The target was a DUF2283 domain-containing protein. Its site consisted of a beta strand flanked by helices, with hydrophobic side chains in the middle and charged ones, many of them arginines, around the rim.

Target sequence: MLMSFVIEYDRRTGAVRVEEFTGERANRAGVLRRLELERARTDKNIEIVSLVSDSLETIRSTHSRYFMAELA

Starting design, a minibinder of 76 residues: MSLSDLVEAAAERDLSDEALARLRRLRRNPGRTLTAREPDGTVSLRFDPETDVFTATTRRNDGRTVYEFFPVPDLQ

This is the structural model for those sequences.
């Protein structure tokens, strides 16, 4: 079973926000949410990605840079 | 520039002219998939014309997969 996430990451501070999407069209909802956030984004230091995986733990492994503050 | 570096640069919105040229070529070839082997898995990149986004797929050796979806506005 796949899960959909949108991650907002502040490159300056290391602050991260993770939004999870569920349901039949969760992948599409995540992509659309990323586009919405990009249209509203004014700070170039905020990185926005849409990710789909079997778990957040897999994403922590592949995109560990978003979670480095937790490991310090 | 490795394929992983290209995907990371796209997420950071810091694409060089060379990186943009690679993405433009791939966008013109939606049936094509670029693939690179890494020690812990593979990375592939393709363009999906139905959604107008690039999809980067990371397949770990243990079978775990992550998909990353990103638009590239400057390619329009």
């Amino acid at each position: 079973m796949l899960m959909s996430f949108v991650i907002e990451y502040d490159r300056r501070t290391g602050a991260v926000r993770v939004e999870e999407f569920t349901g039949e069209r969760a992948n599409r909802a995540g992509v659309l949410r990323r586009l919405e956030l990009e249209r509203a984004r004014t700070d170039k230091n905020i990185e926005i990605v849409s990710l789909v995986s079997d778990s957040l733990e897999t994403i922590r492994s592949t995109h560990s840079r978003y979670f480095m503050a937790e490991l310090a | 520039m490795s394929l992983s570096d290209l995907v990371e640069a796209a997420a950071e919105r810091d694409l060089s002219d060379e990186a943009l040229a690679r993405l433009r070529r791939l966008r013109r070839n939606p049936g094509r998939t670029l693939t690179a082997r890494e020690p812990d898995g593979t990375v592939s990149l393709r363009f999906d014309p139905e959604t107008d986004v690039f999809t980067a797929t990371t397949r770990r050796n243990d079978g775990r997969t992550v998909y990353e979806f990103f638009p590239v506005p400057d390619l329009q």

At the start, the binder's fourth strand paired with the target strand at S50 and V52, between a target helix carrying V31, R34 and L35 and a mostly helical target stretch from T58 to R65. Each variant made one swap in the incumbent, the best design up to that point, and was compared with it. All structures and outcomes here came from computational prediction, and none was measured at the bench.

The first variant swapped R to E at position 60, in the binder's third strand, where the arginine hydrogen-bonded to target S61 and rested against target T62. Predicted affinity was much lower. The binder could no longer be placed reliably on the target, so there were no new contacts to inspect. A shorter, negatively charged side chain may have been unable to cover this helix surface as arginine had.

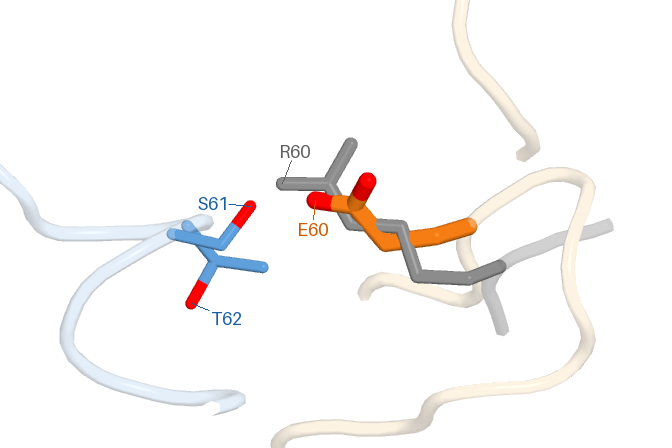
R to E at position 60 beside target S61 and T62, with the old side chain in gray, the new one in orange and target residues in blue. Only one of the repeated predictions is pictured each time, with dashes for its possible hydrogen bonds; only those that persist from model to model count as bonds in the text.

Next came R to K at position 64, a fourth-strand residue that lay against target T58. Predicted affinity was essentially unchanged, and the starting design remained the incumbent. Lysine kept the T58 contact, although binder E8 and V66 lost some of their packing. Either long, basic side chain seemed able to serve here.

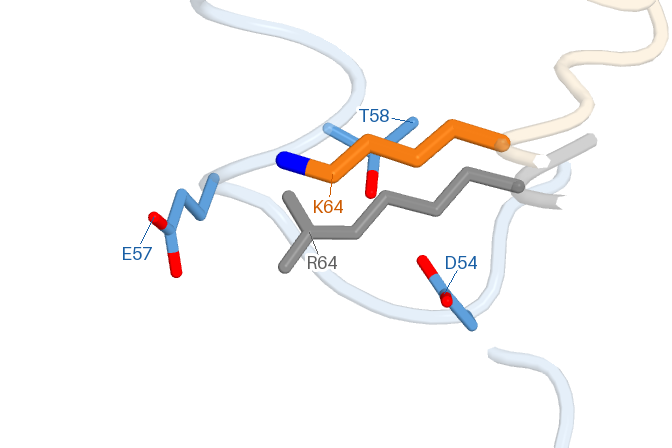
R to K at position 64, with target D54, E57 and T58.

Further along that strand, Y to R at position 67 replaced a tyrosine that met target V52 through both a backbone hydrogen bond and packing. The variant came out far lower in predicted affinity, with no dependable binding arrangement. Arginine has the same backbone groups, so the likely loss was the aromatic ring, which favors strand geometry and offers valine a broad nonpolar face.

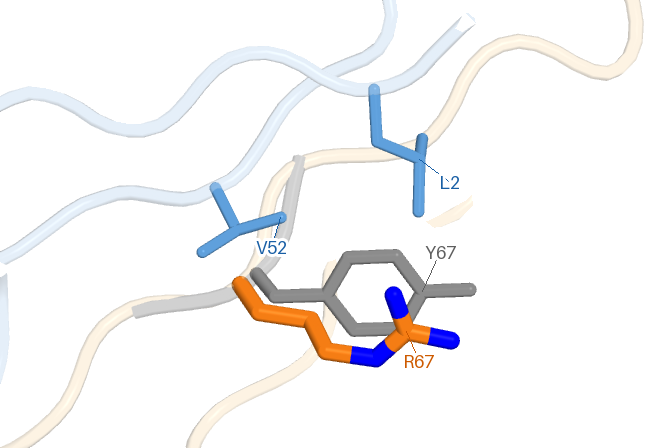
Y to R at position 67, near target L2 and V52.

The neighboring swap, E to L at position 68, removed a glutamate that touched target L51 and hydrogen-bonded to target H63. Predicted affinity stayed about level, and the swap was not kept. The binder sat differently, however, with L68 against target R17. The tie therefore compared two arrangements and did not show that leucine could do the glutamate's job in the original one.

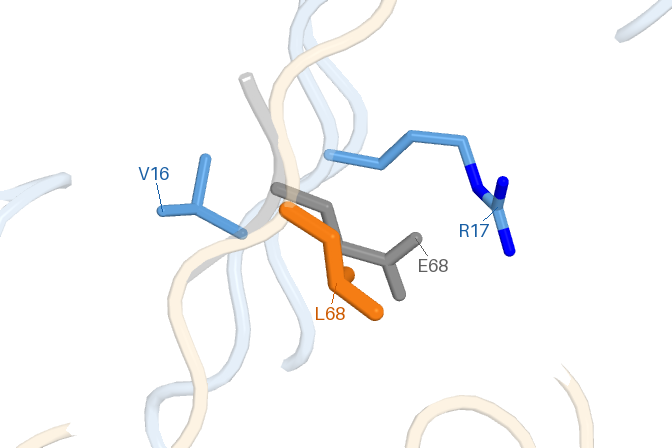
E to L at position 68, with the old binder overlaid on the new pose and target V16 and R17 drawn.

In the loop after the fourth strand, P to H at position 71 altered a residue that nestled against target R34 and L35. Predicted affinity dropped sharply, and no well-defined complex emerged. Proline probably held the end of the strand in shape while presenting a compact nonpolar surface, two things a larger, more flexible and more polar histidine would do poorly.

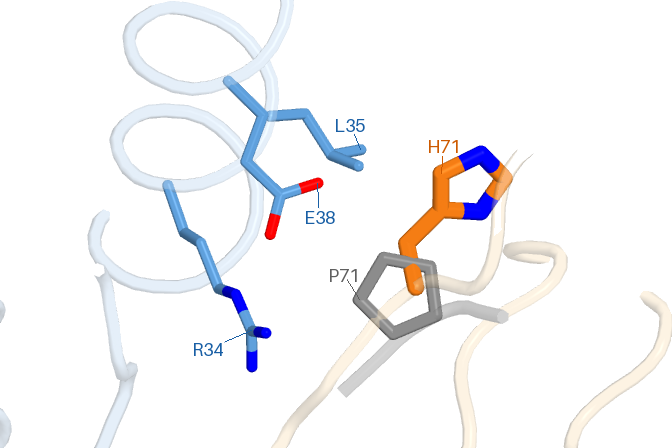
P to H at position 71, with target R34, L35 and E38.

Another variant changed F to Y at position 70, where the fourth-strand phenylalanine only grazed target R34. The result was a much lower predicted affinity, and the binder's placement became uncertain. So faint a contact did not explain the loss. The added hydroxyl might have disturbed the binder's own packing.

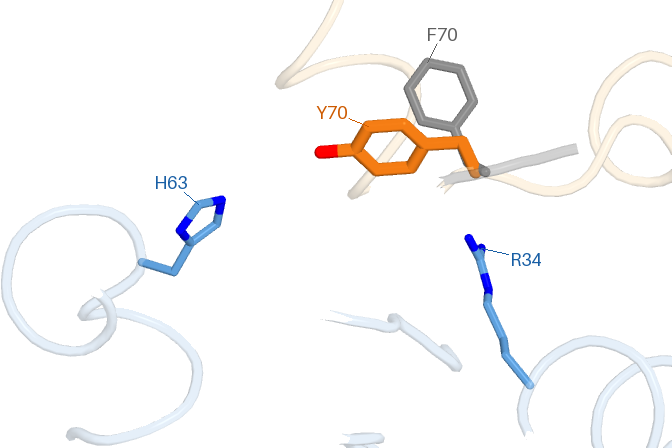
F to Y at position 70, with target R34 and H63.

The swap of R to M at position 60 returned to the arginine that engaged target S61 and T62. Predicted affinity hardly moved, so the incumbent stood. Methionine lay against both residues without the hydrogen bond, and binder E12 lost its backbone hydrogen bond with target R11. Read alongside the glutamate variant, this suggested that position 60 needed a long side chain with nonpolar surface more than it needed positive charge.

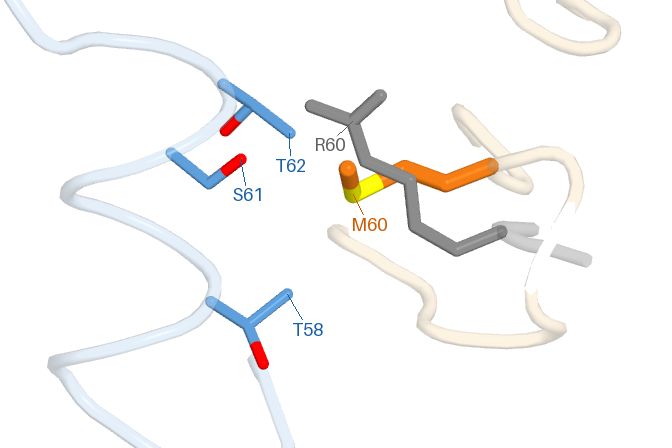
R to M at position 60, beside target T58, S61 and T62.

In the binder's first helix, E to R at position 8 reversed the charge of a residue that leaned on target R65 and formed a salt bridge with it. Predicted affinity was higher, and this variant became the incumbent. The new arginine still touched R65, now with two positive charges close together, while binder R13 no longer sat near the like charge of target R34. That relief may have helped, and arginines can stack against each other, but the contacts gave no clear reason why surrendering a salt bridge paid off.

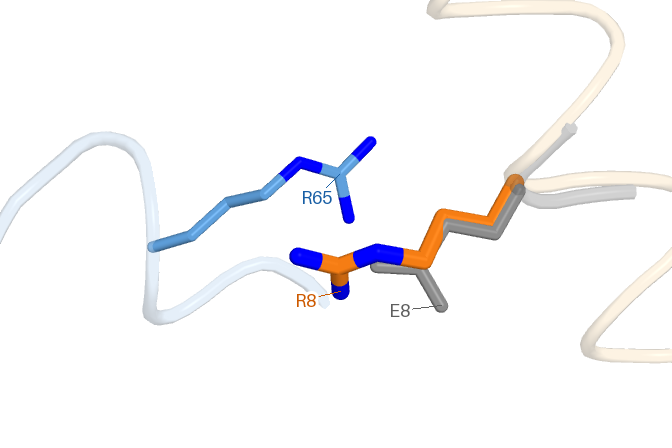
E to R at position 8, next to target R65.

With binder R8 carried forward, the next swap was F to Q at position 69. This fourth-strand phenylalanine contacted target V31, S50 and V52, paired its backbone with that of S50, and made a backbone hydrogen bond with target R34. Predicted affinity fell far below the incumbent's, and no trustworthy placement was found. A polar amide between two valines would probably give up water without finding hydrogen-bond partners in return.

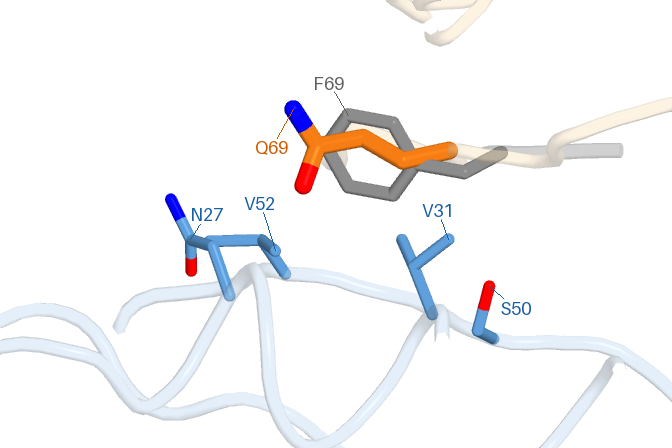
F to Q at position 69, among target N27, V31, S50 and V52.

Back in the first helix, E to R at position 12 replaced a glutamate pressed against another negative residue, target E47. Predicted affinity was much higher, and the swap joined R8 in a new incumbent. Binder R12 touched both E47 and target R11, despite sharing the latter's charge. Binder A11 gained a backbone hydrogen bond with target R41, binder T58 reached target T62, and binder R60 bonded to the backbone of target S61. Meanwhile, binder R13 lost its salt bridge to target E38, and binder F69 its packing against target S50. Removing the repulsion between two acids was the likeliest cause of the gain, perhaps helped by the wider resettling.

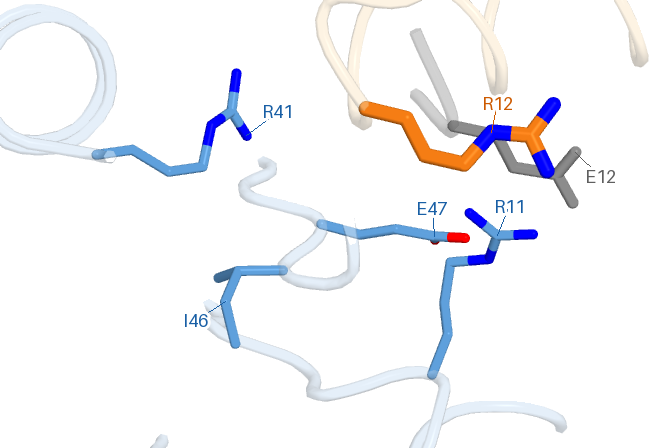
E to R at position 12, with target R11, R41, I46 and E47.

On that background came F to L at position 69, where the ring still lay against target V31 and V52. This gave a large rise in predicted affinity, and the variant took over as incumbent. Leucine preserved both valine contacts and both backbone hydrogen bonds, and it also reached target N27. Binder R13 regained its salt bridge with target E38 and again came near target R34, while binder F70 and P71 lost contact with R34. Given the glutamine result, this patch appeared to need a hydrophobic residue, with branched leucine fitting better than a flat ring.

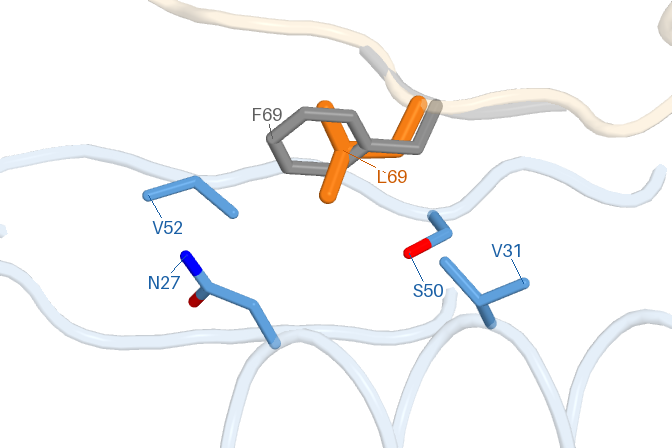
F to L at position 69, among target N27, V31, S50 and V52.

The following variant swapped R to E at position 8, restoring the original residue where the arginine adjoined target R65. Predicted affinity was lower, so R8 stayed. The salt bridge with R65 returned, but binder A11 lost its backbone hydrogen bonds with target R41 and I48, and binder E68 lost a salt bridge with target R34. Arginine had now been preferred in two backgrounds, possibly because of how the whole helix sat rather than through any single charge pair.

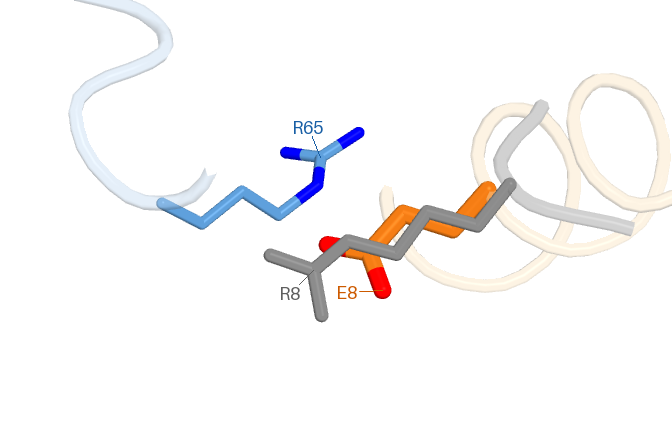
R to E at position 8, next to target R65.

One helical turn away, A to G at position 11 removed the methyl group from the residue making those backbone bonds with target R41 and I48. The swap lowered predicted affinity and was dropped. Glycine kept both bonds, although binder T65 lost its backbone hydrogen bond with target S53. Glycine's flexibility may have made the helix a less steady support for the interface.

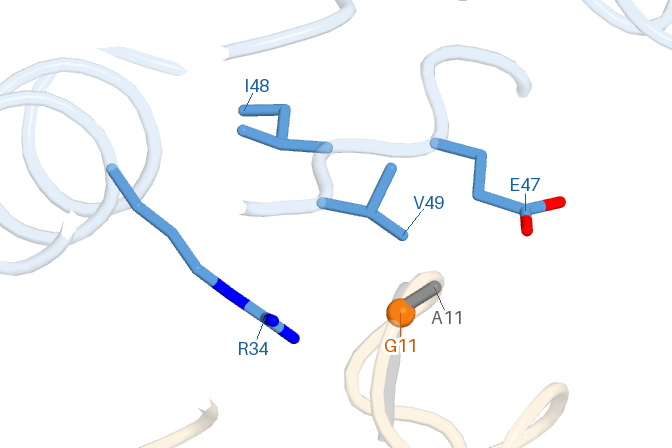
A to G at position 11, with target R34, E47, I48 and V49.

The swap of E to V at position 68 acted on a glutamate that by now formed a salt bridge with target R34 and lay across target V49 and L51. Predicted affinity was far lower. The binder shifted to a different arrangement, with V68 against target R17, as leucine had been. Both nonpolar swaps thus suggested that glutamate helped specify where the binder sat. Relocation may have cost more this time because the incumbent's modelled interface had improved.

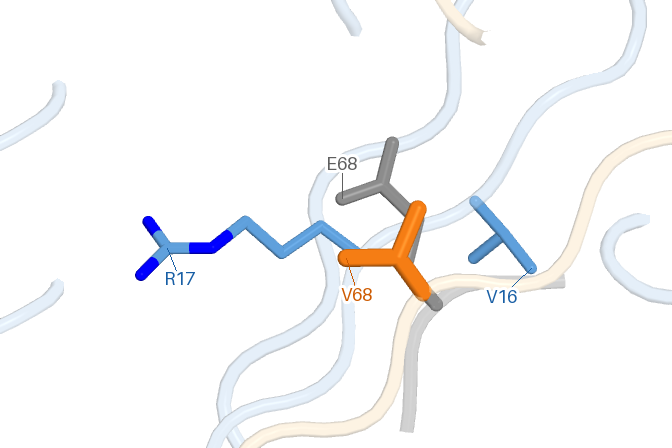
E to V at position 68, with the old binder overlaid on the new pose and target V16 and R17 drawn.

A charge reversal, E to R at position 68, replaced the same partner of target R34, V49 and L51. It left predicted affinity much lower and the complex without a reliable geometry. Arginine would have turned the attraction to R34 into repulsion, which fitted the idea that an acid anchored this part of the strand.

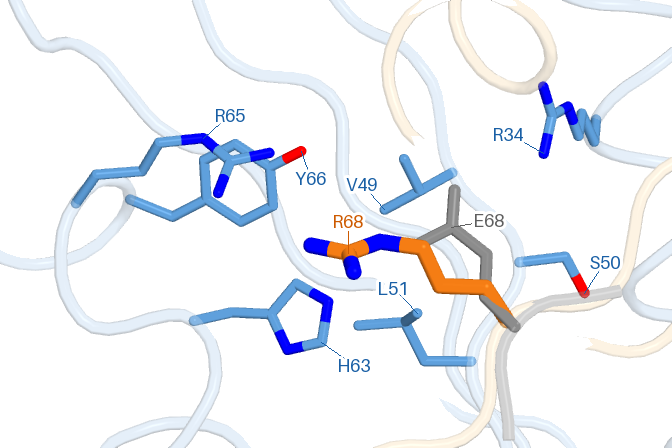
E to R at position 68, with the variant overlaid on the earlier design's pose near target R34, V49, L51, H63 and R65.

In the loop near the binder's C terminus, P to Y at position 73 exchanged a proline that rested on target L35. Predicted affinity came out lower, and the incumbent was retained. Tyrosine merely brushed target R34 and E38. Binder R13 lost its salt bridge with E38 and moved against target R41, while binder F70 picked up contact with R34. The bulky ring apparently could not reproduce proline's close fit.

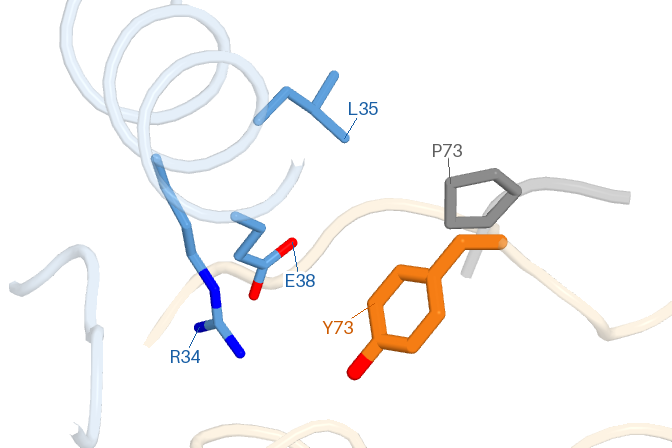
P to Y at position 73, with target R34, L35 and E38.

The best design overall carried three swaps: E to R at position 8, E to R at position 12 and F to L at position 69. Its predicted affinity was much higher than that of the starting design, and its interface was modelled with confidence.

Final sequence: MSLSDLVRAAARRDLSDEALARLRRLRRNPGRTLTAREPDGTVSLRFDPETDVFTATTRRNDGRTVYELFPVPDLQ

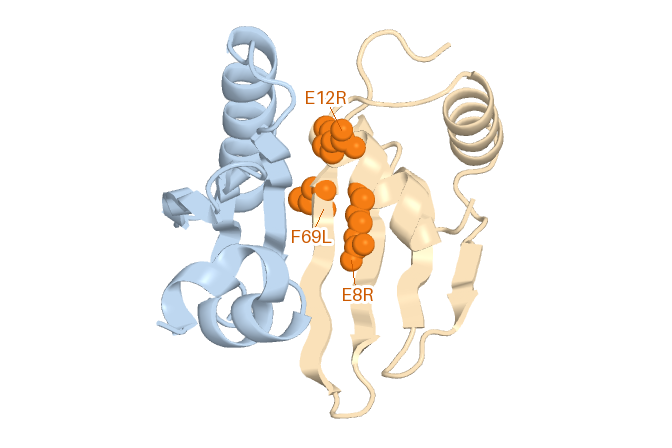
The whole final complex, with the target in pale blue, the binder in pale orange and the side chains that differ from the start as orange spheres.

The predictions favored a binder strand that paired with the target backbone at S50 and V52 and covered the nearby hydrophobic surface. On the binder, that meant tyrosine at 67 over target V52, leucine at 69 between target V31 and V52, and glutamate at 68 facing target R34. Binder V66 was also closely surrounded by target residues, though it was never varied. Around this core, the predictions preferred arginine at binder positions 8 and 12, alanine over glycine at 11, a long side chain such as arginine or methionine at 60, and prolines at 71 and 73 against target L35. Position 64 accepted either arginine or lysine.

The binder changes to avoid, judged by predicted affinity, were glutamate at 8, 12 or 60, arginine at 67, a polar amide at 69, loss of the acid at 68, tyrosine at 70 and bulky rings in place of the two prolines. Charge had to be judged position by position, since this arginine-rich site favored an acid beside target R34 but an arginine beside target R65.